The target was UPF0102 protein DES52_10310 from Deinococcus.

Target sequence: MKGADAEDLALKHLLDEGHELLARNFRVPGGELDLVTRQKGVVVFTEVKHRHATSHGAAAEMLTARKLALLRRTAAFFLHKTFGRDDVPCRFDFVAIQGDVSRGTLLHLENVE

Starting minibinder sequence: MKTVAERFNKVKRQFDAAMAVKFSELGDDEPETRRRAEEVMRRMRELGEEVSKVDESDPEAKRALRRKMLAIAQLILQL

Predicted structure:
């Protein structure tokens, strides 16, 4: 399964969980947000990671404190651009997908920050 | 409002399902992957013990547990 297919699966999962899509692949200099949705009045920034079964066992890039700080800054840009303020209720979620979309496992962790 | 115990129960079901698939796919020629998968299972059990003892009124303790859930999810992804 390719990266775009993994994002599609993650989005379908979020939509099934009652999210509305606000943006996909939002980019600013120095930052990117994979999926931006809204669920029950909360803006949700979801990082999607996929490991294909044939990938080498090298460590995938972790959601470090530094990376989370960058994601928070990029999220603030999105909120300001979209709503004119950045004090909007929001959270960060993580979706991990391993293997084939039809038979793979999907892990959804809410509020990882 | 969800407690960290409620979040862990949902996440644990997801983790258990993912690990069951991984163990079912392991062959006899993957002893290192099997060892790492067993380590993940041990971390999951240890996290469950911490969750059972957590003070749900302590937001810093709860955040620490959520970060451990994220760390385990990332380990599963690397198997």
């Amino acid at each position: 399964m390719k990266g775009a297919d993994a994002e599609d699966l993650a989005l379908k999962h979020l939509l099934d969980e009652g999210h509305e899509l606000l943006a996909r692949n939002f980019r600013v200099p120095g930052g990117e947000l994979d999926l931006v949705t809204r669920q029950k009045g909360v803006v949700v920034f979801t990082e999607v990671k996929h490991r294909h079964a044939t990938s080498h066992g090298a460590a995938a890039e972790m959601l470090t404190a530094r990376k989370l700080a960058l994601l928070r800054r990029t999220a603030a840009f999105f909120l300001h651009k979209t709503f004119g303020r950045d004090d909007v209720p929001c959270r960060f979620d993580f979706v991990a997908i391993q293997g084939d979309v039809s038979r793979g496992t999907l892990l959804h962790l809410e509020n990882v920050e | 409002m969800k407690t960290v115990a409620e979040r862990f129960n949902k996440v644990k079901r997801q983790f258990d399902a993912a690990m069951a698939v991984k163990f079912s796919e392991l062959g006899d020629d993957e002893p290192e992957t099997r060892r790492r998968a067993e380590e993940v299972m041990r971390r999951m059990r240890e996290l469950g013990e911490e969750v059972s003892k957590v003070d749900e009124s302590d937001p810093e303790a709860k955040r620490a547990l959520r970060r451990k859930m994220l760390a385990i999810a990332q380990l599963i992804l690397q198997l």

All structures and binding outcomes described here were computed rather than measured, so even the plausible ones remain predictions.

The first trial made the substitutions V21I/L26F in the binder and underperformed the starting design in silico. On the binder's first helix, Ile21 lay against target Thr105 as valine had, while position 26 had no steady contact before or after. The extra bulk found no new partner, and binder Phe15 and Ile76 both lost contact with target Leu107. The starting design remained the parent sequence.

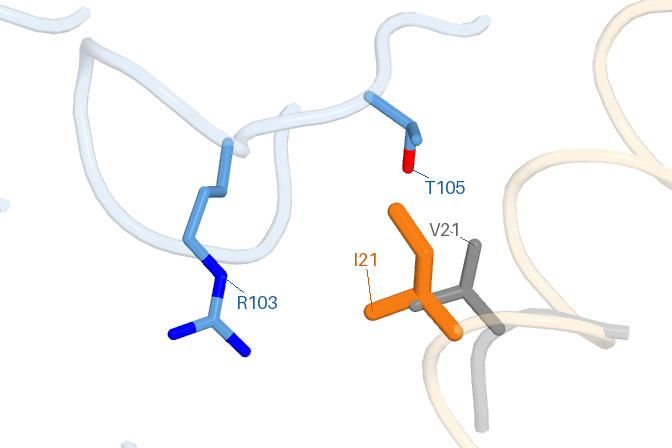
V21I near target Arg103 and Thr105, with the old side chain in gray, the new one in orange and target residues in blue. Each close-up shows one of several predicted models, with close polar atoms joined by dashes; a bond that most other predictions lack is treated as absent in the text.

T3S/M69L outperformed the parent sequence in silico. On the binder's third helix, Met69 had only grazed target Leu109, whereas Leu69 rested against it, and loop position 3 stayed off the interface. Closer nonpolar packing, including a new contact between binder Leu77 and target Ala60, may explain the gain, although neither substitution was tested alone. Both were carried forward.

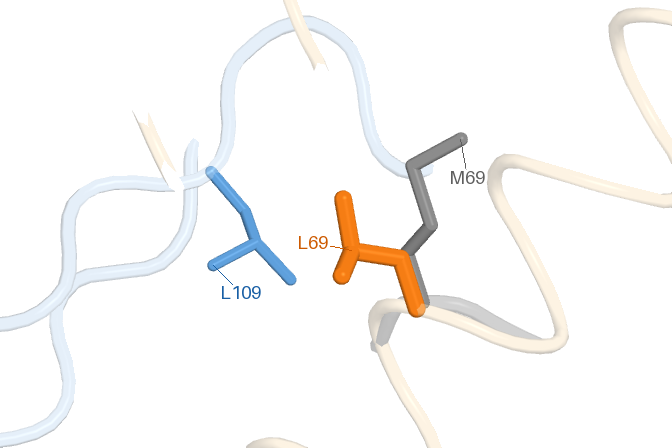
M69L beside target Leu109.

R7N/A17N was expected to be a weaker binder than the new parent sequence. Both first-helix positions remained marginal, with Asn7 near target His108 and Glu110 and Asn17 near target Thr105. Salt bridges formed elsewhere, and binder Leu77 lost target Ala60. The contacts gave no clear explanation, though asparagine is generally a poor helix former.

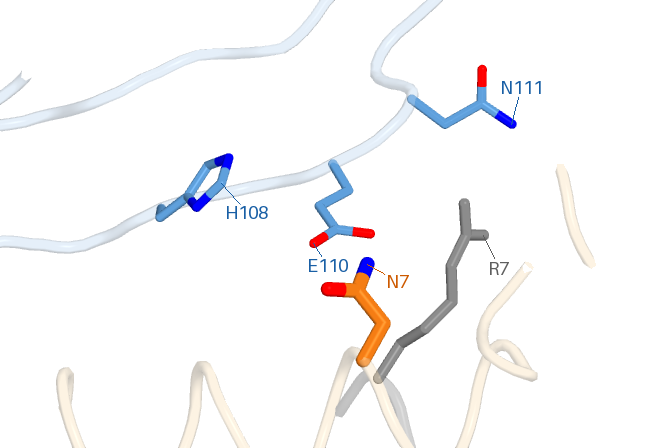
R7N with target His108, Glu110 and Asn111.

L70Y/I76E also underperformed in silico. Binder Leu70 had occupied a nonpolar patch formed by target Leu63, Phe94, Leu109 and Val112. Tyr70 lost Leu63 and Phe94 and hydrogen-bonded to the target's Glu110 backbone, while binder Glu76 exchanged packing against target Leu107 for a hydrogen bond to Gln98. The polar gains apparently did not repay the lost hydrophobic contact.

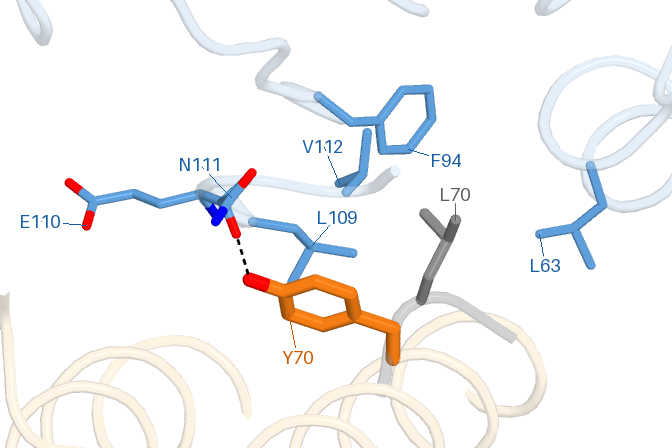
L70Y among target Leu63, Phe94, Leu109, Glu110 and Val112.

With Q78E/L79Y, the design was expected to be a much weaker binder. These C-terminal binder residues had both brushed target Arg51, with Gln78 also near Ala59 and Met62. The variant could not be placed reliably on the target, so no particular contact could be blamed.

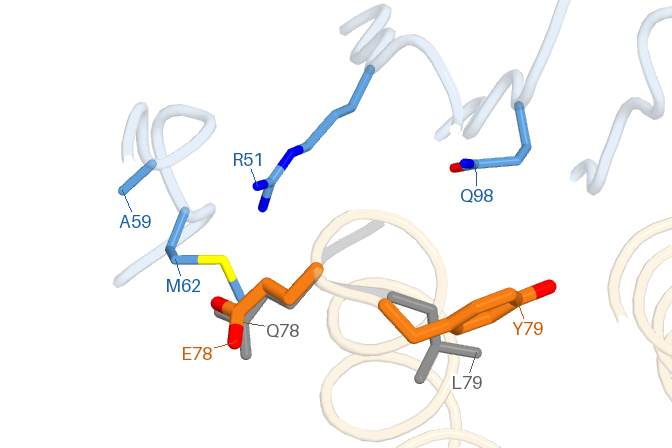
Q78E/L79Y in the region of target Arg51, Ala59, Met62 and Gln98.

Q14F/Q78A outperformed the parent sequence in silico. Binder Gln14 had touched target Leu107 and hydrogen-bonded to the His108 backbone. In a shifted pose, Phe14 spread across target Ala96, Gln98, Thr105, Leu106 and Leu107, and its backbone hydrogen-bonded to Gln98. Ala78 had no steady contact, and binder Leu69 and Leu70 lost their packing with target Leu109. An aromatic ring plausibly suited this broad strand surface, though its effect was not isolated. The pair entered the parent sequence.

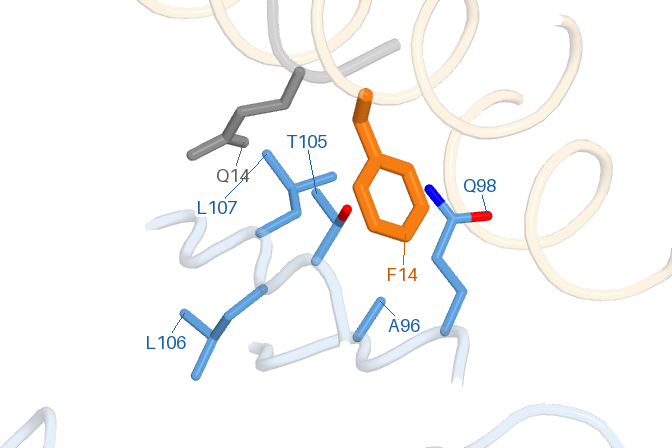
Q14F against target Ala96, Gln98, Thr105, Leu106 and Leu107, with the old binder laid onto the new pose.

The next trial, L70Y/Q74F, gave a design expected to bind more weakly. This time binder Tyr70 kept leucine's contacts with target Leu63, Phe94 and Val112 and added a hydrogen bond to Glu47. Binder Phe74 retained target Met62 and Phe94 but exchanged Leu63 for Lys49. Nearby, binder Leu77 lost target His50 and Gln98, and binder Arg67 approached the like-charged target Arg72, suggesting that the two rings disturbed the third helix's fit.

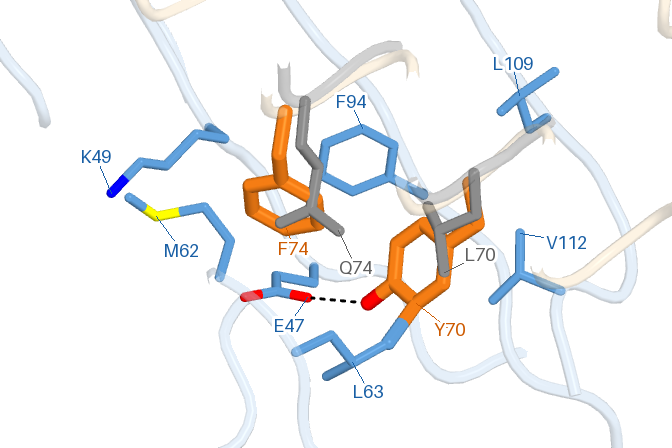
L70Y/Q74F with target Glu47, Lys49, Met62, Leu63, Phe94 and Val112.

K10F/A73V underperformed in silico as well. Binder Lys10 had lain along target Leu107 and hydrogen-bonded to the His108 backbone, but Phe10 only skimmed Leu107. Binder Val73 made fuller contact than alanine with target Phe94, Leu107 and Leu109. That gain may have been offset at neighboring positions, since binder Val11 lost target Leu107 and binder Leu77 again lost His50 and Gln98.

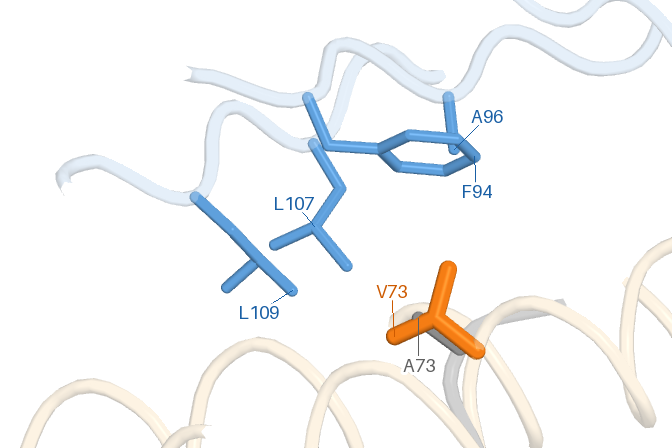
A73V facing target Phe94, Ala96, Leu107 and Leu109.

For F14E/L69I, the computed result was a much weaker binder. Binder Glu14 replaced the ring's broad packing and the backbone bond to target Gln98 with a hydrogen bond to Thr105. Binder position 69, by then only lightly touching target Leu109, lost contact. Putting a carboxylate on a largely nonpolar surface was the likelier cause.

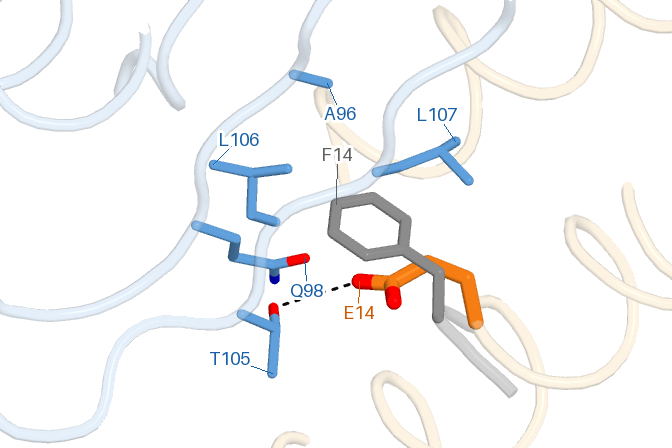
F14E over target Ala96, Gln98, Thr105, Leu106 and Leu107.

Q74G/L77E underperformed the parent sequence by a wide margin in silico. Binder Gly74 gave up glutamine's contacts with target Met62, Leu63 and Phe94. Binder Leu77 had nestled among target Lys49, His50, Arg51, Ala96 and Gln98, whereas Glu77 kept only Lys49 and Ala96, and the pose shifted. No salt bridge formed despite the basic neighbors, suggesting that this site favored nonpolar packing over charge pairing. Glycine may also have loosened the helix.

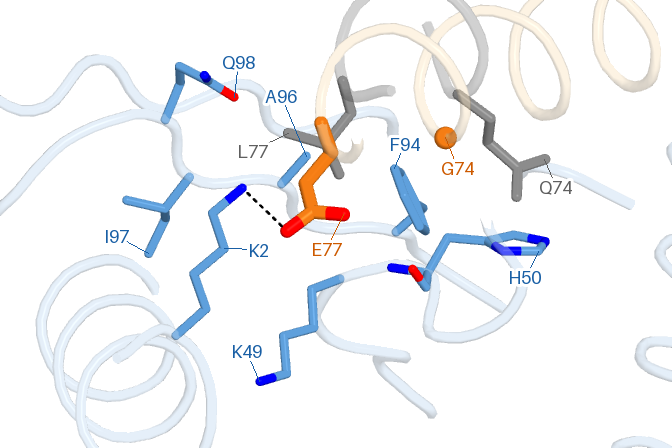
Q74G/L77E near target Lys49, His50, Phe94, Ala96 and Gln98.

R7Q/T33I was expected to be a stronger binder. Binder Gln7 preserved arginine's hydrogen bond to the target's Glu110 backbone and added packing against Leu109 and Glu110. Position 33, on the second helix, remained away from the target. Binder Lys2 gained a salt bridge to target Glu17 and a backbone hydrogen bond to Glu110, while binder Lys10 lost its hold on target Leu107 and His108. The shorter amide may have let the binder's N-terminal end sit closer, and both substitutions joined the parent sequence.

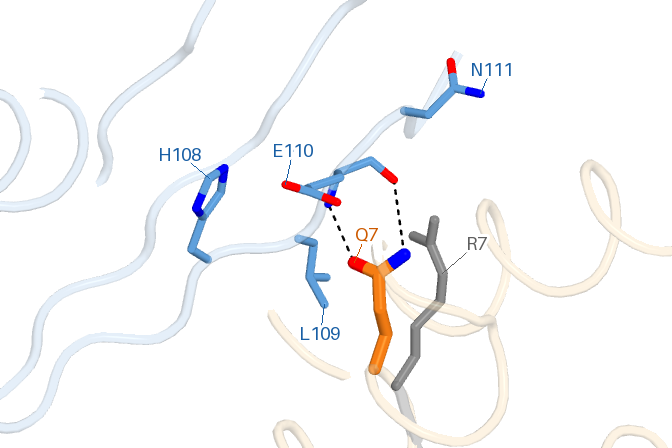
R7Q alongside target His108, Leu109, Glu110 and Asn111.

K10A/A17G performed about the same as the parent sequence in silico and was not kept. Binder position 10 was now peripheral with either side chain, and Gly17 gave up alanine's contact with target Thr105. Neither side chain appeared essential in this background.

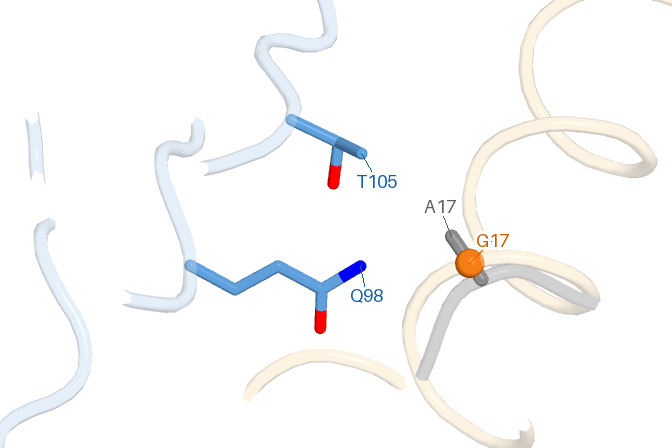
A17G near target Gln98 and Thr105.

R66A/L77F was expected to be a far weaker binder. Binder Ala66 lost arginine's packing and hydrogen bond to the backbone of target Asn111. Binder Phe77 kept most of leucine's contacts but exchanged target Gln98 for Ala60, and binder Gln74 lost target Phe94. Either the missing arginine or the bulkier ring could have been responsible.

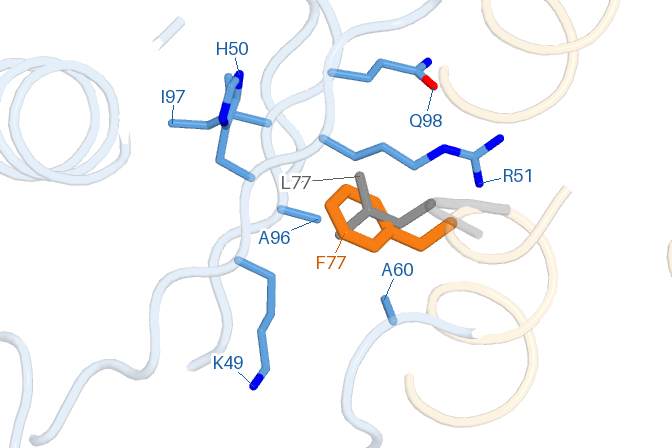
L77F among target Lys49, His50, Arg51, Ala60, Ala96 and Gln98.

A large drop in silico followed F14M/I76A. Binder Met14 retained only target Leu107 from the surface that phenylalanine had covered, and binder Ala76 lost a faint contact with target Gln98. Hydrophobicity alone seemed insufficient at position 14, although the smaller residue at 76 may have contributed.

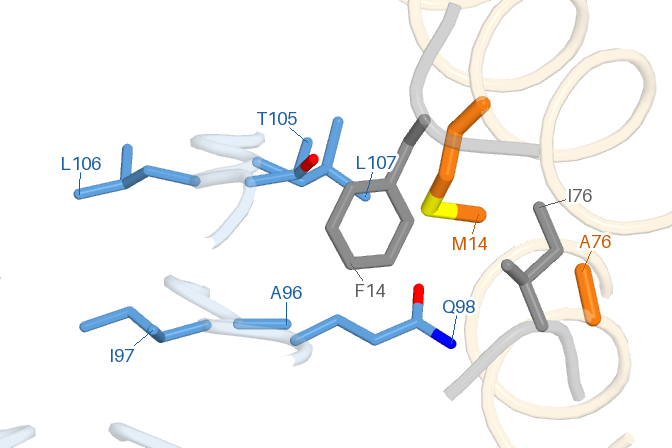
F14M/I76A with target Ala96, Gln98, Thr105, Leu106 and Leu107.

A73I/A78Q underperformed heavily in silico. Like valine earlier, binder Ile73 pressed against target Phe94, Leu107 and Leu109, while the restored Gln78 merely brushed target Ala58. Binder Val11, Gln74 and Leu77 lost target Leu109, Phe94 and His50, respectively. A branched side chain at 73 may have propped the surfaces apart, but neither trial there isolated it.

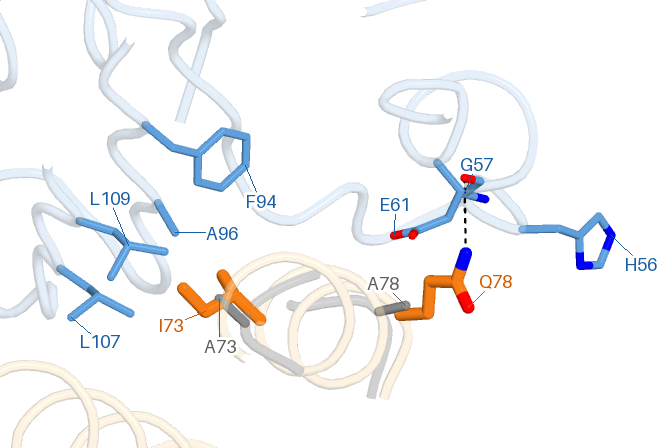
A73I/A78Q with target Gly57, Phe94, Leu107 and Leu109.

Q7L/L77Y was expected to bind much more weakly than the parent sequence. Binder Leu7 kept target Leu109 but, lacking a polar group, lost the hydrogen bond to the Glu110 backbone. Binder Tyr77 hydrogen-bonded to the backbone of target His50 and Arg51 and reached Ala60, but left Ala96 and Gln98. As with phenylalanine, the ring seemed to fit leucine's site imperfectly.

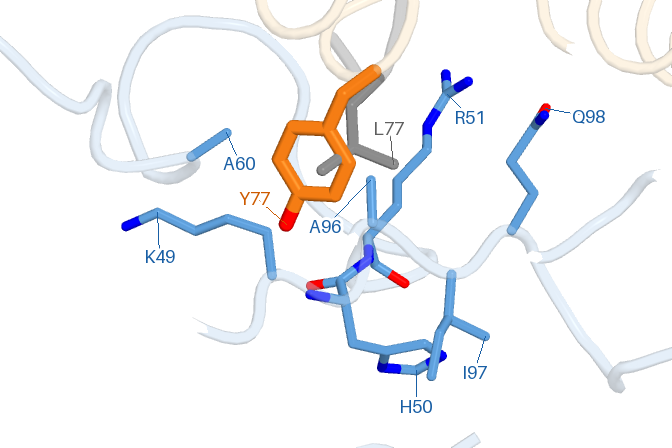
L77Y among target Lys49, His50, Arg51, Ala60, Ala96 and Gln98.

Q7D/R67I likewise fell far below the parent sequence in silico. Binder Asp7 still touched target Leu109 but lost Glu110, which its negative charge may have repelled. Binder Ile67 lost arginine's salt bridge to target Glu113, and binder Met1 and Lys2 also let go of target Glu110. Both substitutions made the binder less complementary in charge to the target's acidic C-terminal end.

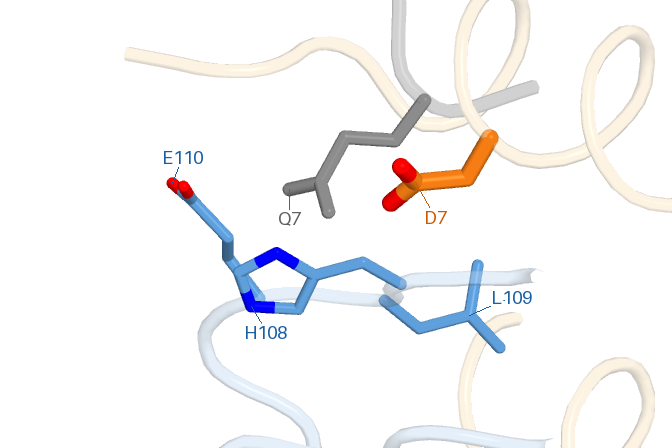
Q7D beside target His108, Leu109 and Glu110.

F14S/A78S was expected to be a weaker binder. Of phenylalanine's partners, binder Ser14 kept only target Leu107, and a new hydrogen bond from the Ser78 backbone to target Arg51 apparently did not compensate. The decline was smaller than in the trials with Glu14 or Met14, possibly because the accompanying substitutions differed.

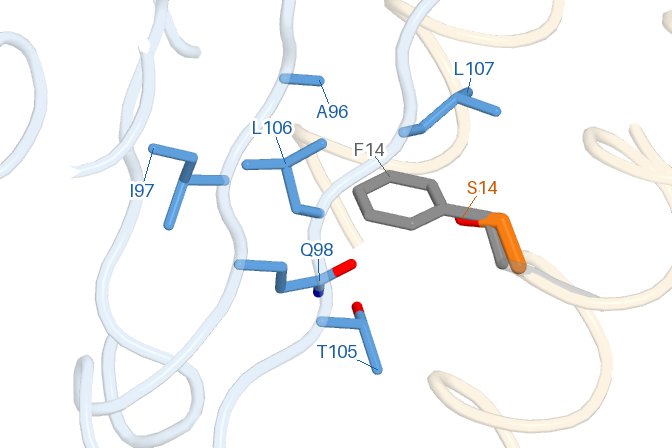
F14S over target Ala96, Gln98, Thr105, Leu106 and Leu107.

The best design carried T3S/R7Q/Q14F/T33I/M69L/Q78A. It had a confidently modelled interface and far outperformed the starting design in silico.

Final sequence: MKSVAEQFNKVKRFFDAAMAVKFSELGDDEPEIRRRAEEVMRRMRELGEEVSKVDESDPEAKRALRRKLLAIAQLILAL

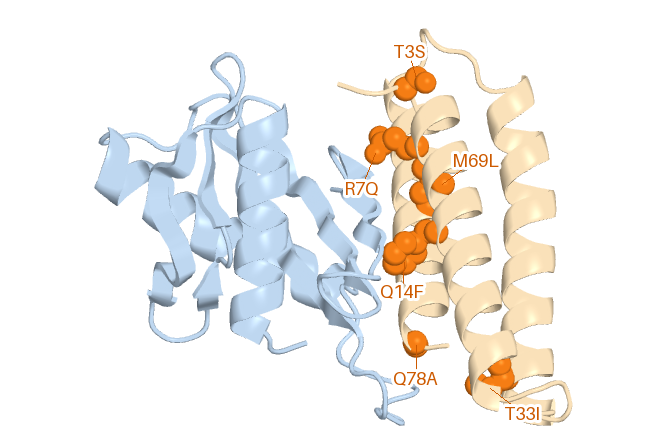
The final complex, with the target in pale blue, the binder in pale orange and side chains that differ from the start as orange spheres.

Overall, the predictions favored a binder whose first and third helices covered the target's exposed strands, although paired substitutions left individual contributions uncertain. They favored phenylalanine at binder position 14, across target Ala96, Gln98 and Thr105 to Leu107. On the third helix they favored Leu70 against target Leu63, Phe94 and Val112, Gln74 against Met62, Leu63 and Phe94, and Leu77 among Lys49, His50, Arg51, Ala96 and Gln98. Around this core, the preferred design used polar and basic side chains, with binder Gln7 bonding to the backbone of target Glu110, Arg66 to that of Asn111, and Lys2 and Arg67 pairing with target Glu17 and Glu113.

The predictions disfavored designs with acidic residues at binder positions 7, 14 or 76 to 78, aromatic rings at 70, 74 or 77, branched side chains in place of Ala73, or loss of the ring at 14. Added hydrogen bonds or local packing often came with lost contacts nearby, so the predictions favored side chains that fitted their own site while leaving their neighbors seated.